Mutational analysis of a minibinder against molybdenum cofactor cytidylyltransferase

The target was molybdenum cofactor cytidylyltransferase from Clostridiaceae, or possibly one domain of it, and the binder was a 63-residue minibinder. All structures and binding effects described here were inferred by computation, not observed in experiments.

Target sequence: MISGIILAAGKGSRMGNDKLALPLEGKPILEHVIMSAKQSKLDEIILVWGRYRSSKELAEKYGIYACENKGFEMGMSTSIISGLGCISPQSEGVMFLLGDMPFVKALHINGLIETYEKNPKGIVMPMCDGKRGNPVLFSKIFYEELKQLKGDIGARGLITKHMEQVTSVTFYEDSTLRDIDTQEEYGKYRRGI

Starting binder sequence: MSFKGLTDAERAKAKRLYKAAKKGDPDSQVEFYDYLAQLALKYGYPDLSEGYREQKELLKSLQ

The two are predicted to dock like this:
């Protein structure tokens, strides 16, 4: 069983409001992520929300359990920990999907899962142009270390610590690198550039 | 795809096709995803290959 955790508890502070609710091609940014996860081979999908109830409501529209992170102001690590508390006890691996990365599609998710199934004790990470991307899939052997994360940097340090257990998947197009974090980025991607 | 065993020629071709596809030409985008589907299948990633093929067919249907 591989569980997907959609991280949607971010503040959106650089854009000054609920950025995950902004329309992209006629649908909220977050809805693209939800749809891609639902179309994938993930066995379970939950969504971690915090500040904006619109994220909770959107998850519920798609029948996805909305897991509240009451500590969202204290950094991304609290959302990872909250999400791990909400997945099935039978989960053997977890993929973290970022709610602000609407260009990650089911094909990327499935390629990471397919790679993981060849070595189900490790970490699977996308790479594009030498850069680490998202989403990242972790075996359950990393759950205790994930629960000990602190601050805003997420799991990048843990990935670096365990590079010998990381399998990288190269994607030539940059979908696994593109988040929407500024008004300039939103304007650019809304126009299809 | 870690693409273990991916040749330098295969890498170069994928990069060339991506560069052409980035210009937004639909025929170049179809060619790019078609090639990625072939590579994924060749290297033992049938699910990823199917995903690239579906993307190719979607792009063709929009023309």
């Amino acid at each position: 069983m591989i569980s997907g955790i959609i991280l949607a508890a971010g503040k959106g502070s650089r854009m000054g409001n609920d950025k995950l609710a902004l329309p992209l091609e006629g649908k909220p940014i977050l809805e693209h992520v939800i749809m891609s996860a639902k179309q994938s081979k993930l066995d379970e999908i939950i969504l971690v929300w915090g500040r904006y109830r619109s994220s909770k409501e959107l998850a519920e529209k798609y029948g996805i359990y909305a897991c509240e992170n009451k500590g969202f102001e204290m950094g991304m690590s609290t959302s990872i920990i909250s999400g791990l508390g909400c997945i099935s006890p039978q989960s053997e691996g977890v993929m973290f999907l970022l709610g602000d990365m609407p260009f990650v599609k089911a094909l990327h998710i499935n390629g990471l899962i397919e790679t993981y199934e060849k070595n189900p004790k490790g970490i699977v990470m996308p790479m594009c142009d030498g850069k680490r991307g998202n989403p990242v899939l972790f075996s359950k052997i990393f759950y205790e270390e994930l629960k000990q994360l602190k601050g805003d940097i997420g799991a990048r340090g843990l990935i670096t610590k365990h590079m010998e257990q990381v399998t990288s998947v190269t994607f030539y197009e940059d979908s696994t690198l593109r988040d929407i974090d500024t008004q300039e980025e939103y304007g650019k991607y809304r126009r299809g550039i | 795809m870690s693409f273990k065993g991916l040749t330098d020629a295969e890498r170069a071709k994928a990069k060339r096709l991506y560069k052409a596809a980035k210009k937004g030409d639909p025929d170049s985008q179809v060619e790019f995803y078609d090639y990625l589907a072939q590579l994924a299948l060749k290297y033992g990633y049938p699910d990823l290959s199917e995903g690239y093929r579906e993307q190719k067919e979607l792009l063709k249907s929009l023309q």

The site had two main parts. On a helical face of the target, L107, G111, E114, T115 and K118, together with loop residue K41, met the binder's third helix and the loop before it. A target loop carrying Y172 and E173 lay against the binder's first two helices, while the binder's N terminus made backbone hydrogen bonds with target S168 and T170. Each step mutated the best design so far, called the working design.

Step 1. Upon mutations L6I and D47E, the complex was predicted to form about as readily as with the starting design, which was retained. Binder loop position 6 only grazed target Y172 with either side chain. In helix 3, E47 preserved the salt bridge to target K41 but still placed a negative charge beside target E114, and now near E117 as well.

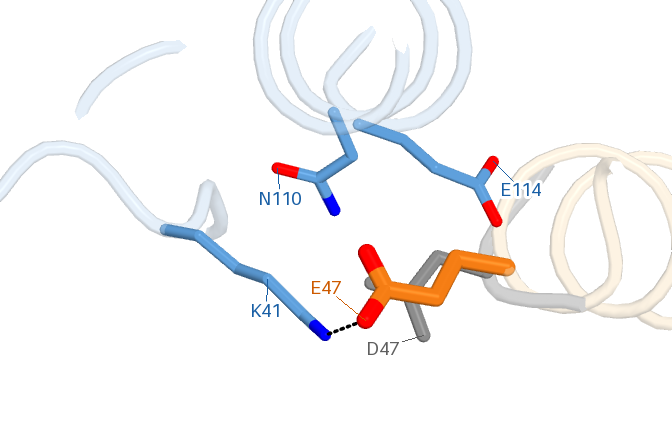
Binder mutation D47E with target K41, N110 and E114, showing the old side chain in gray, the new one in orange and target residues in blue. The close-ups each come from a single predicted structure, whose polar contacts are dashed; a bond that most other predictions lack is treated as absent in the text.

Step 2. The Y18W variant was predicted to perform better against the target than the working design, and replaced it. Like the tyrosine, this helix 1 tryptophan rested against target Y172 and E173, and it added a hydrogen bond to the Y172 backbone. That bond or the broader indole surface may have supplied the gain.

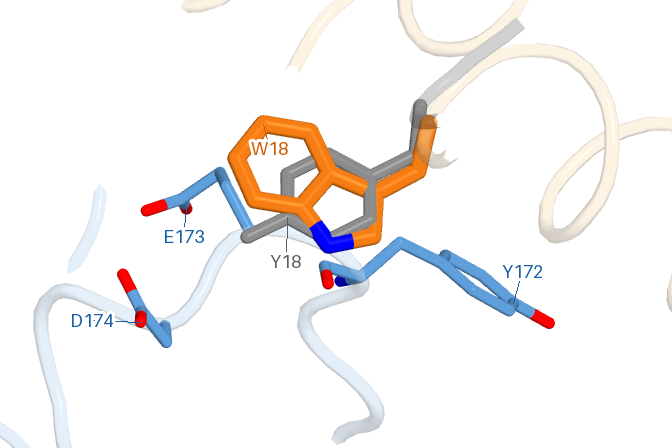
Binder mutation Y18W with target Y172, E173 and D174.

Step 3. Engineered into the working design, F3R and A14F greatly loosened predicted binding and were discarded. In the binder's N-terminal loop, F3 had lain against target T170, whereas R3 formed a salt bridge with target D129 and a hydrogen bond to the Y172 backbone. Helix 1 position 14 still touched Y172, but the binder adopted a different pose. The new polar contacts apparently did not compensate for that rearrangement.

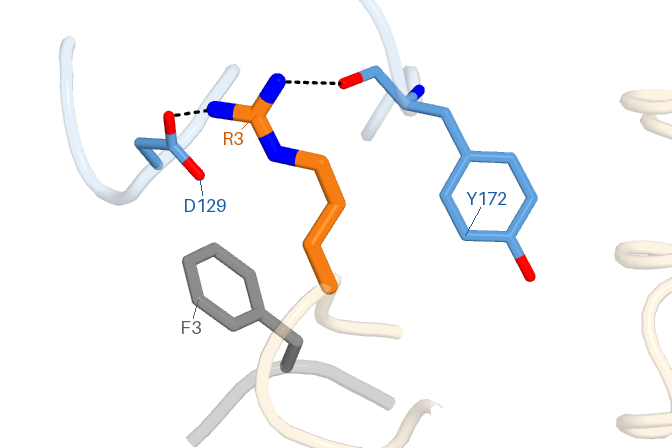
Binder mutation F3R with target D129 and Y172, the old binder superimposed on the new pose.

Step 4. With D47V and Q55E, both in helix 3, the complex was computed to form more readily, and both were carried forward. V47 gave up the salt bridge to target K41 but kept its packing against K41 and E114 and its backbone hydrogen bond to E114. Position 55, formerly just brushing target L107, now settled against K105 and L107. Binder W18 also reached target D174, and binder Y52 hydrogen-bonded to target E173. Relief of repulsion near E114 and a complementary charge near K105 were both plausible causes.

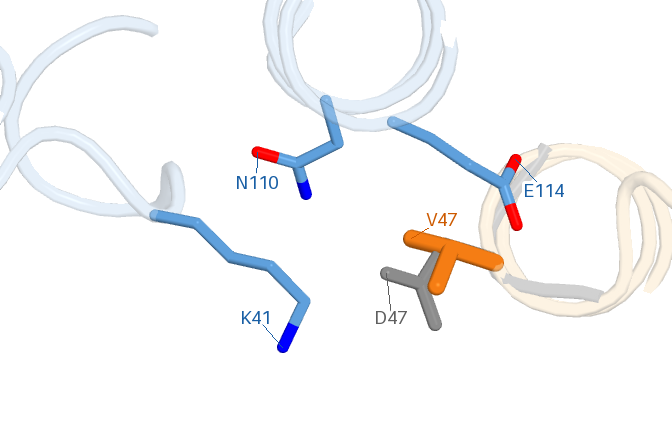
Binder mutation D47V with target K41, N110 and E114.

Step 5. The F32M and Y45D variant performed far worse than the working design in the predictions and was dropped. In helix 2, M32 retained only a trace of the phenylalanine's contact with target Y172 and E173. Binder loop residue Y45 had covered target E114, T115 and K118, whereas D45 found no lasting partner, perhaps because a short acid was poorly suited to lie near E114. The binder shifted, and its G44 lost a backbone hydrogen bond to target K118.

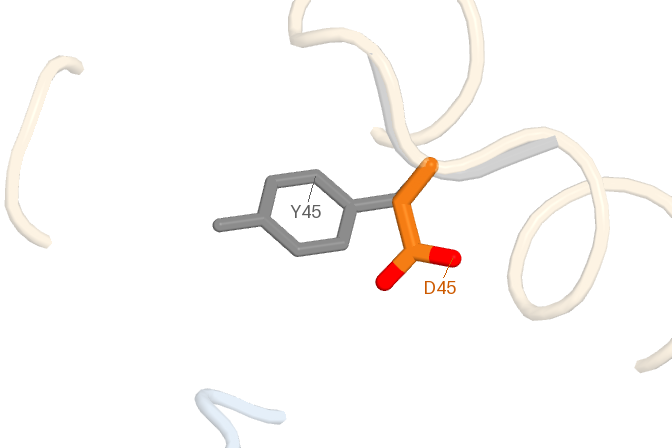
Binder mutation Y45D, the old binder superimposed on the new pose, with no target residue near enough to draw.

Step 6. Introducing A14G and L48I sharply weakened modelled binding, so neither was kept. Without its methyl group, binder position 14 scarcely reached target Y172, and glycine may also have destabilized helix 1. In helix 3, I48 kept the contact with target G111 and the backbone hydrogen bond to E114, but lost L107. Packing thus thinned at both parts of the site, and either loss could have mattered.

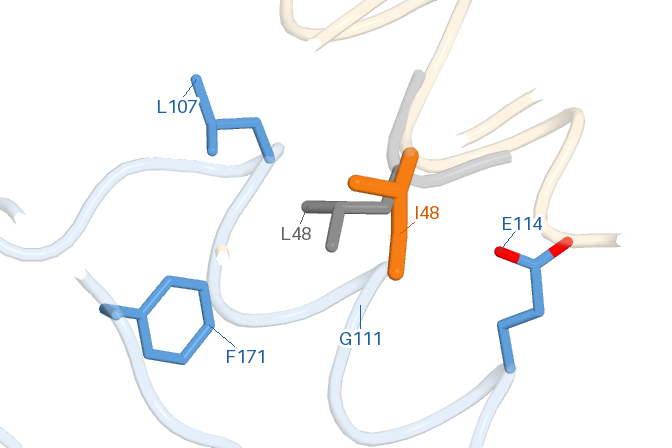
Binder mutation L48I with target L107, G111, E114 and F171.

Step 7. Upon mutations Y45V and P46Y, the complex was predicted to form far less readily, and the working design stood. The variant could not be placed reliably, leaving its contacts unknown. Valine may have been too short to replace Y45 against target E114, T115 and K118. Alternatively, replacing P46, which had only skimmed E114, may have disturbed the start of helix 3.

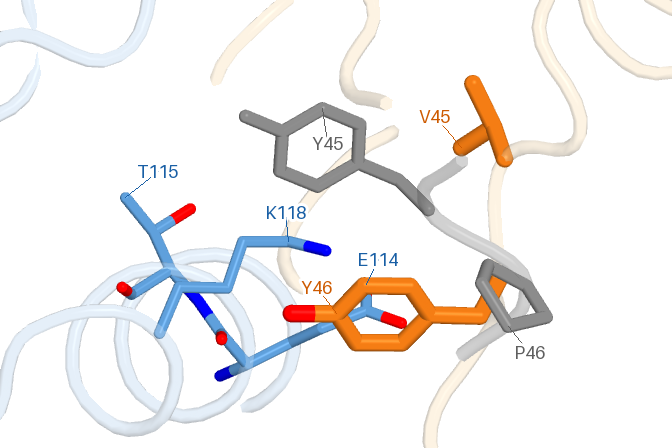
Binder mutations P46Y and Y45V, overlaid on the earlier design's pose, with target E114, T115 and K118.

Step 8. The variant carrying A14Y and Y45H was computed to fare far worse than the working design and was set aside. Binder Y14 stayed against target Y172 and added a hydrogen bond to its backbone, but H45 no longer held the helical face. As the pose shifted, binder K15 and W18 lost their packing on the target loop. Crowding at position 14 or the smaller, more polar ring at 45 could have been responsible.

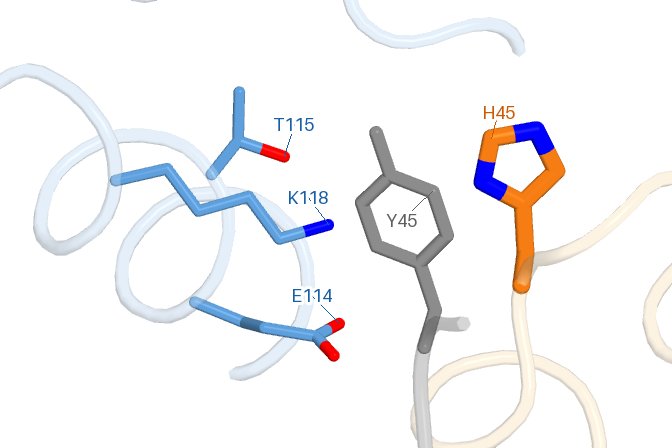
Binder mutation Y45H with target E114, T115 and K118.

Step 9. Built into the working design, L6P, R11D, S28A and Y45M tightened predicted binding, and all four were adopted. In helix 1, D11 packed against and hydrogen-bonded to target Y172, which the arginine had hardly reached. Flexible, nonpolar M45 kept contact with target E114 and exchanged T115 and K118 for G111. Binder position 6 remained marginal to the interface, and position 28 in helix 2 stayed outside it. Binder L36 gained contact with Y172, while W18 and Y52 released target D174 and E173, respectively. D11 and M45 seemed the likeliest contributors, although neither was tested alone.

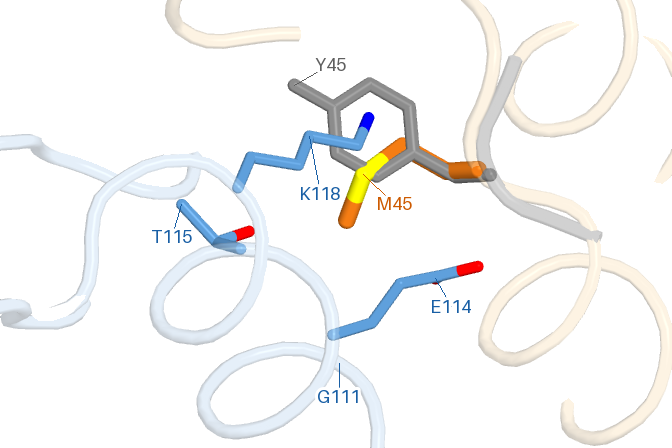
Binder mutation Y45M with target G111, E114, T115 and K118.

Step 10. After mutations D11N, A14M, V47I and Y52R, the modelled complex formed much less readily, and none was retained. No dependable pose emerged to explain why. Previously, binder D11 and A14 had engaged target Y172, V47 had met K41 and E114, and Y52 in helix 3 had rested on L107. Extra bulk at 14 and a charge beside nonpolar L107 were possible liabilities.

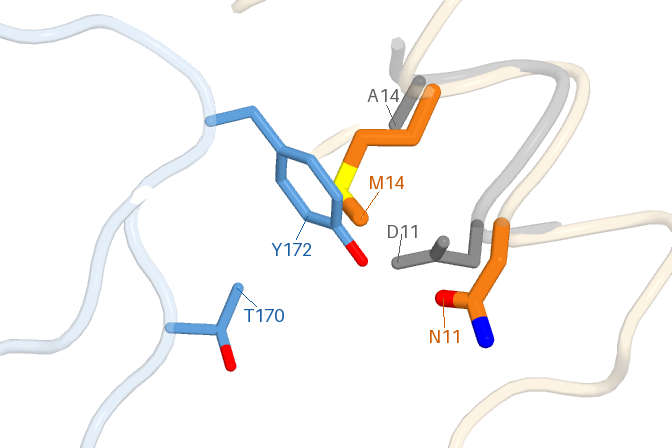
Binder mutations D11N and A14M, overlaid on the earlier design's pose, with target T170 and Y172.

Step 11. Against the target, the G51F variant was predicted to perform far worse than the working design, which was kept. The helix 3 glycine had made minimal contact with target L107, whereas F51 pressed against L107 and N110. Binder K15 gained a salt bridge to target D129 and binder Y52 a hydrogen bond to E173, while V47 lost target K41. These mostly added contacts did not explain the decline, though the ring may have hindered close seating of the helix.

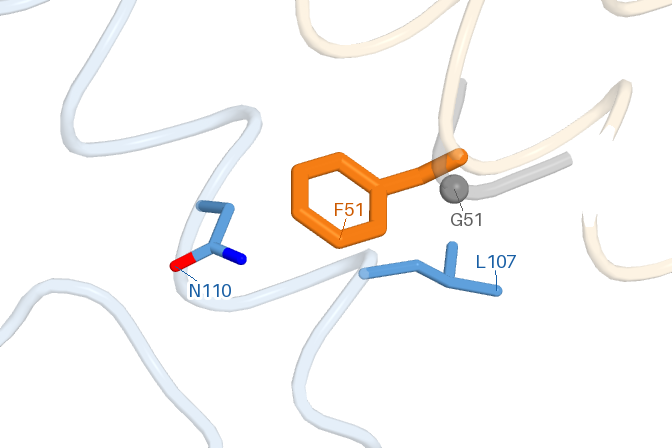
Binder mutation G51F with target L107 and N110.

Step 12. Placed in the working design, Y52T greatly loosened computed binding and was rejected. The tyrosine had lain against target L107, and the variant had no trustworthy placement. A short, β-branched threonine probably could not supply the same packing, and it also favors helices less.

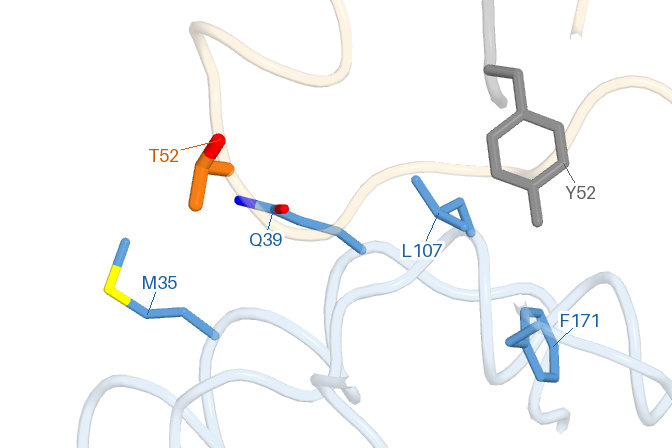
Binder mutation Y52T, overlaid on the earlier design's pose, with target M35, Q39, L107 and F171.

Step 13. Upon mutation Y33F, the complex was expected to form about as readily, and the working design was unchanged. Removing the hydroxyl from this helix 2 residue ended a glancing contact with target E173, suggesting that the group contributed little. Binder W18 and Y52 regained target D174 and E173, respectively, without evident benefit.

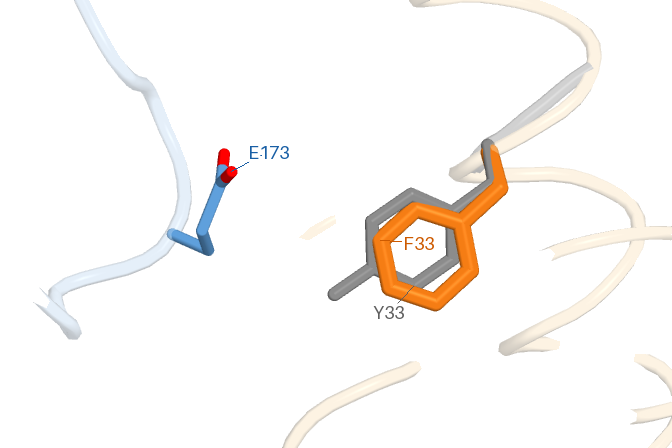
Binder mutation Y33F with target E173.

Step 14. The variant combining S2D, W18F, L48Y and E55D fell far below the working design in predicted performance and was discarded. Its position on the target was too uncertain to assign contacts. Binder loop residue S2 had lacked a consistent partner, but the other mutations shrank the ring against target Y172 and E173, enlarged the residue facing L107 and G111, and shortened the acid that by then formed a salt bridge with K105. Any of these could have impaired the fit.

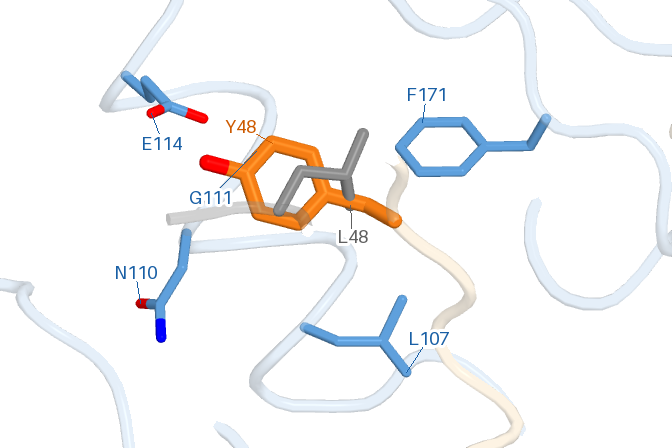
Binder mutation L48Y, overlaid on the earlier design's pose, with target L107, N110, G111, E114 and F171.

Step 15. Engineered into the working design, L36S and V47T roughly preserved predicted binding and were not carried forward. In helix 2, S36 lost the leucine's contact with target Y172. T47, similar in shape to valine, kept the contacts with target K41 and E114 and added a hydrogen bond to E114, while binder M45 traded E114 for V169. The effects may have been small or may have offset each other.

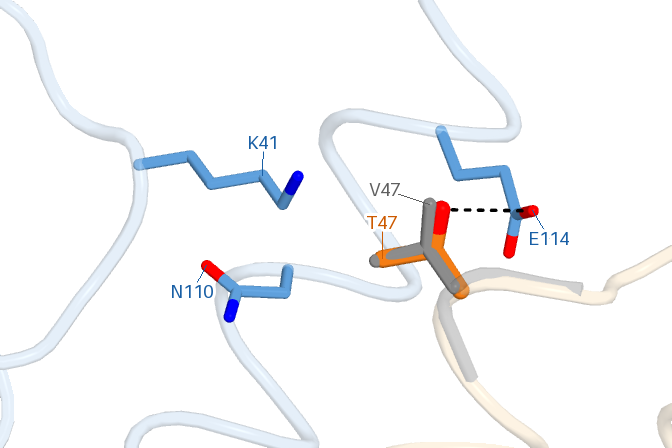
Binder mutation V47T with target K41, N110 and E114.

The best design overall came from step 9 and carried L6P, R11D, Y18W, S28A, Y45M, D47V and Q55E. It was predicted to perform far better than the starting binder, and its interface was modelled with confidence.

Final binder sequence: MSFKGPTDAEDAKAKRLWKAAKKGDPDAQVEFYDYLAQLALKYGMPVLSEGYREEKELLKSLQ

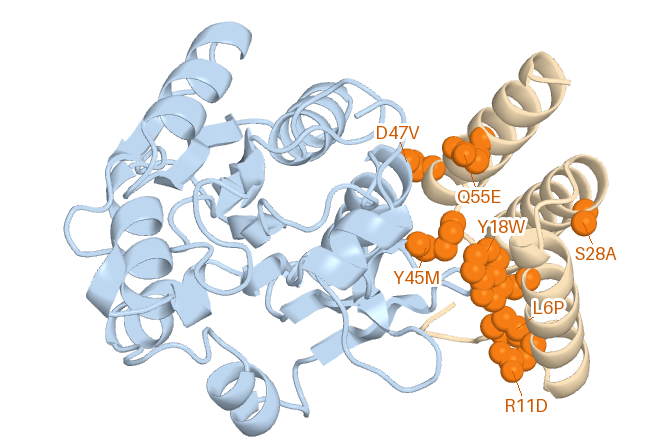
The final complex, with the target in pale blue, the binder in pale orange and side chains that differ from the start as orange spheres.

At the target's Y172 and E173 loop, the predictions favored tryptophan at binder position 18, the only gain traced to a single mutation. It was accompanied by aromatic F32, small A14, the long side chain of K15 and hydrogen-bonding D11, while L36 appeared replaceable. On the helical face, they favored methionine at binder position 45, an uncharged residue at 47 beside target E114, leucine at 48 and tyrosine at 52 against target L107, and glutamate at 55 near target K105. The backbones of binder G44, V47 and L48 supplied hydrogen bonds to this face. The predictions disfavored a bulky ring in place of G51 and shortening Y52 to threonine. Replacing A14 or L48, or putting aspartate, valine or histidine at 45, also accompanied large predicted losses, although always alongside other mutations.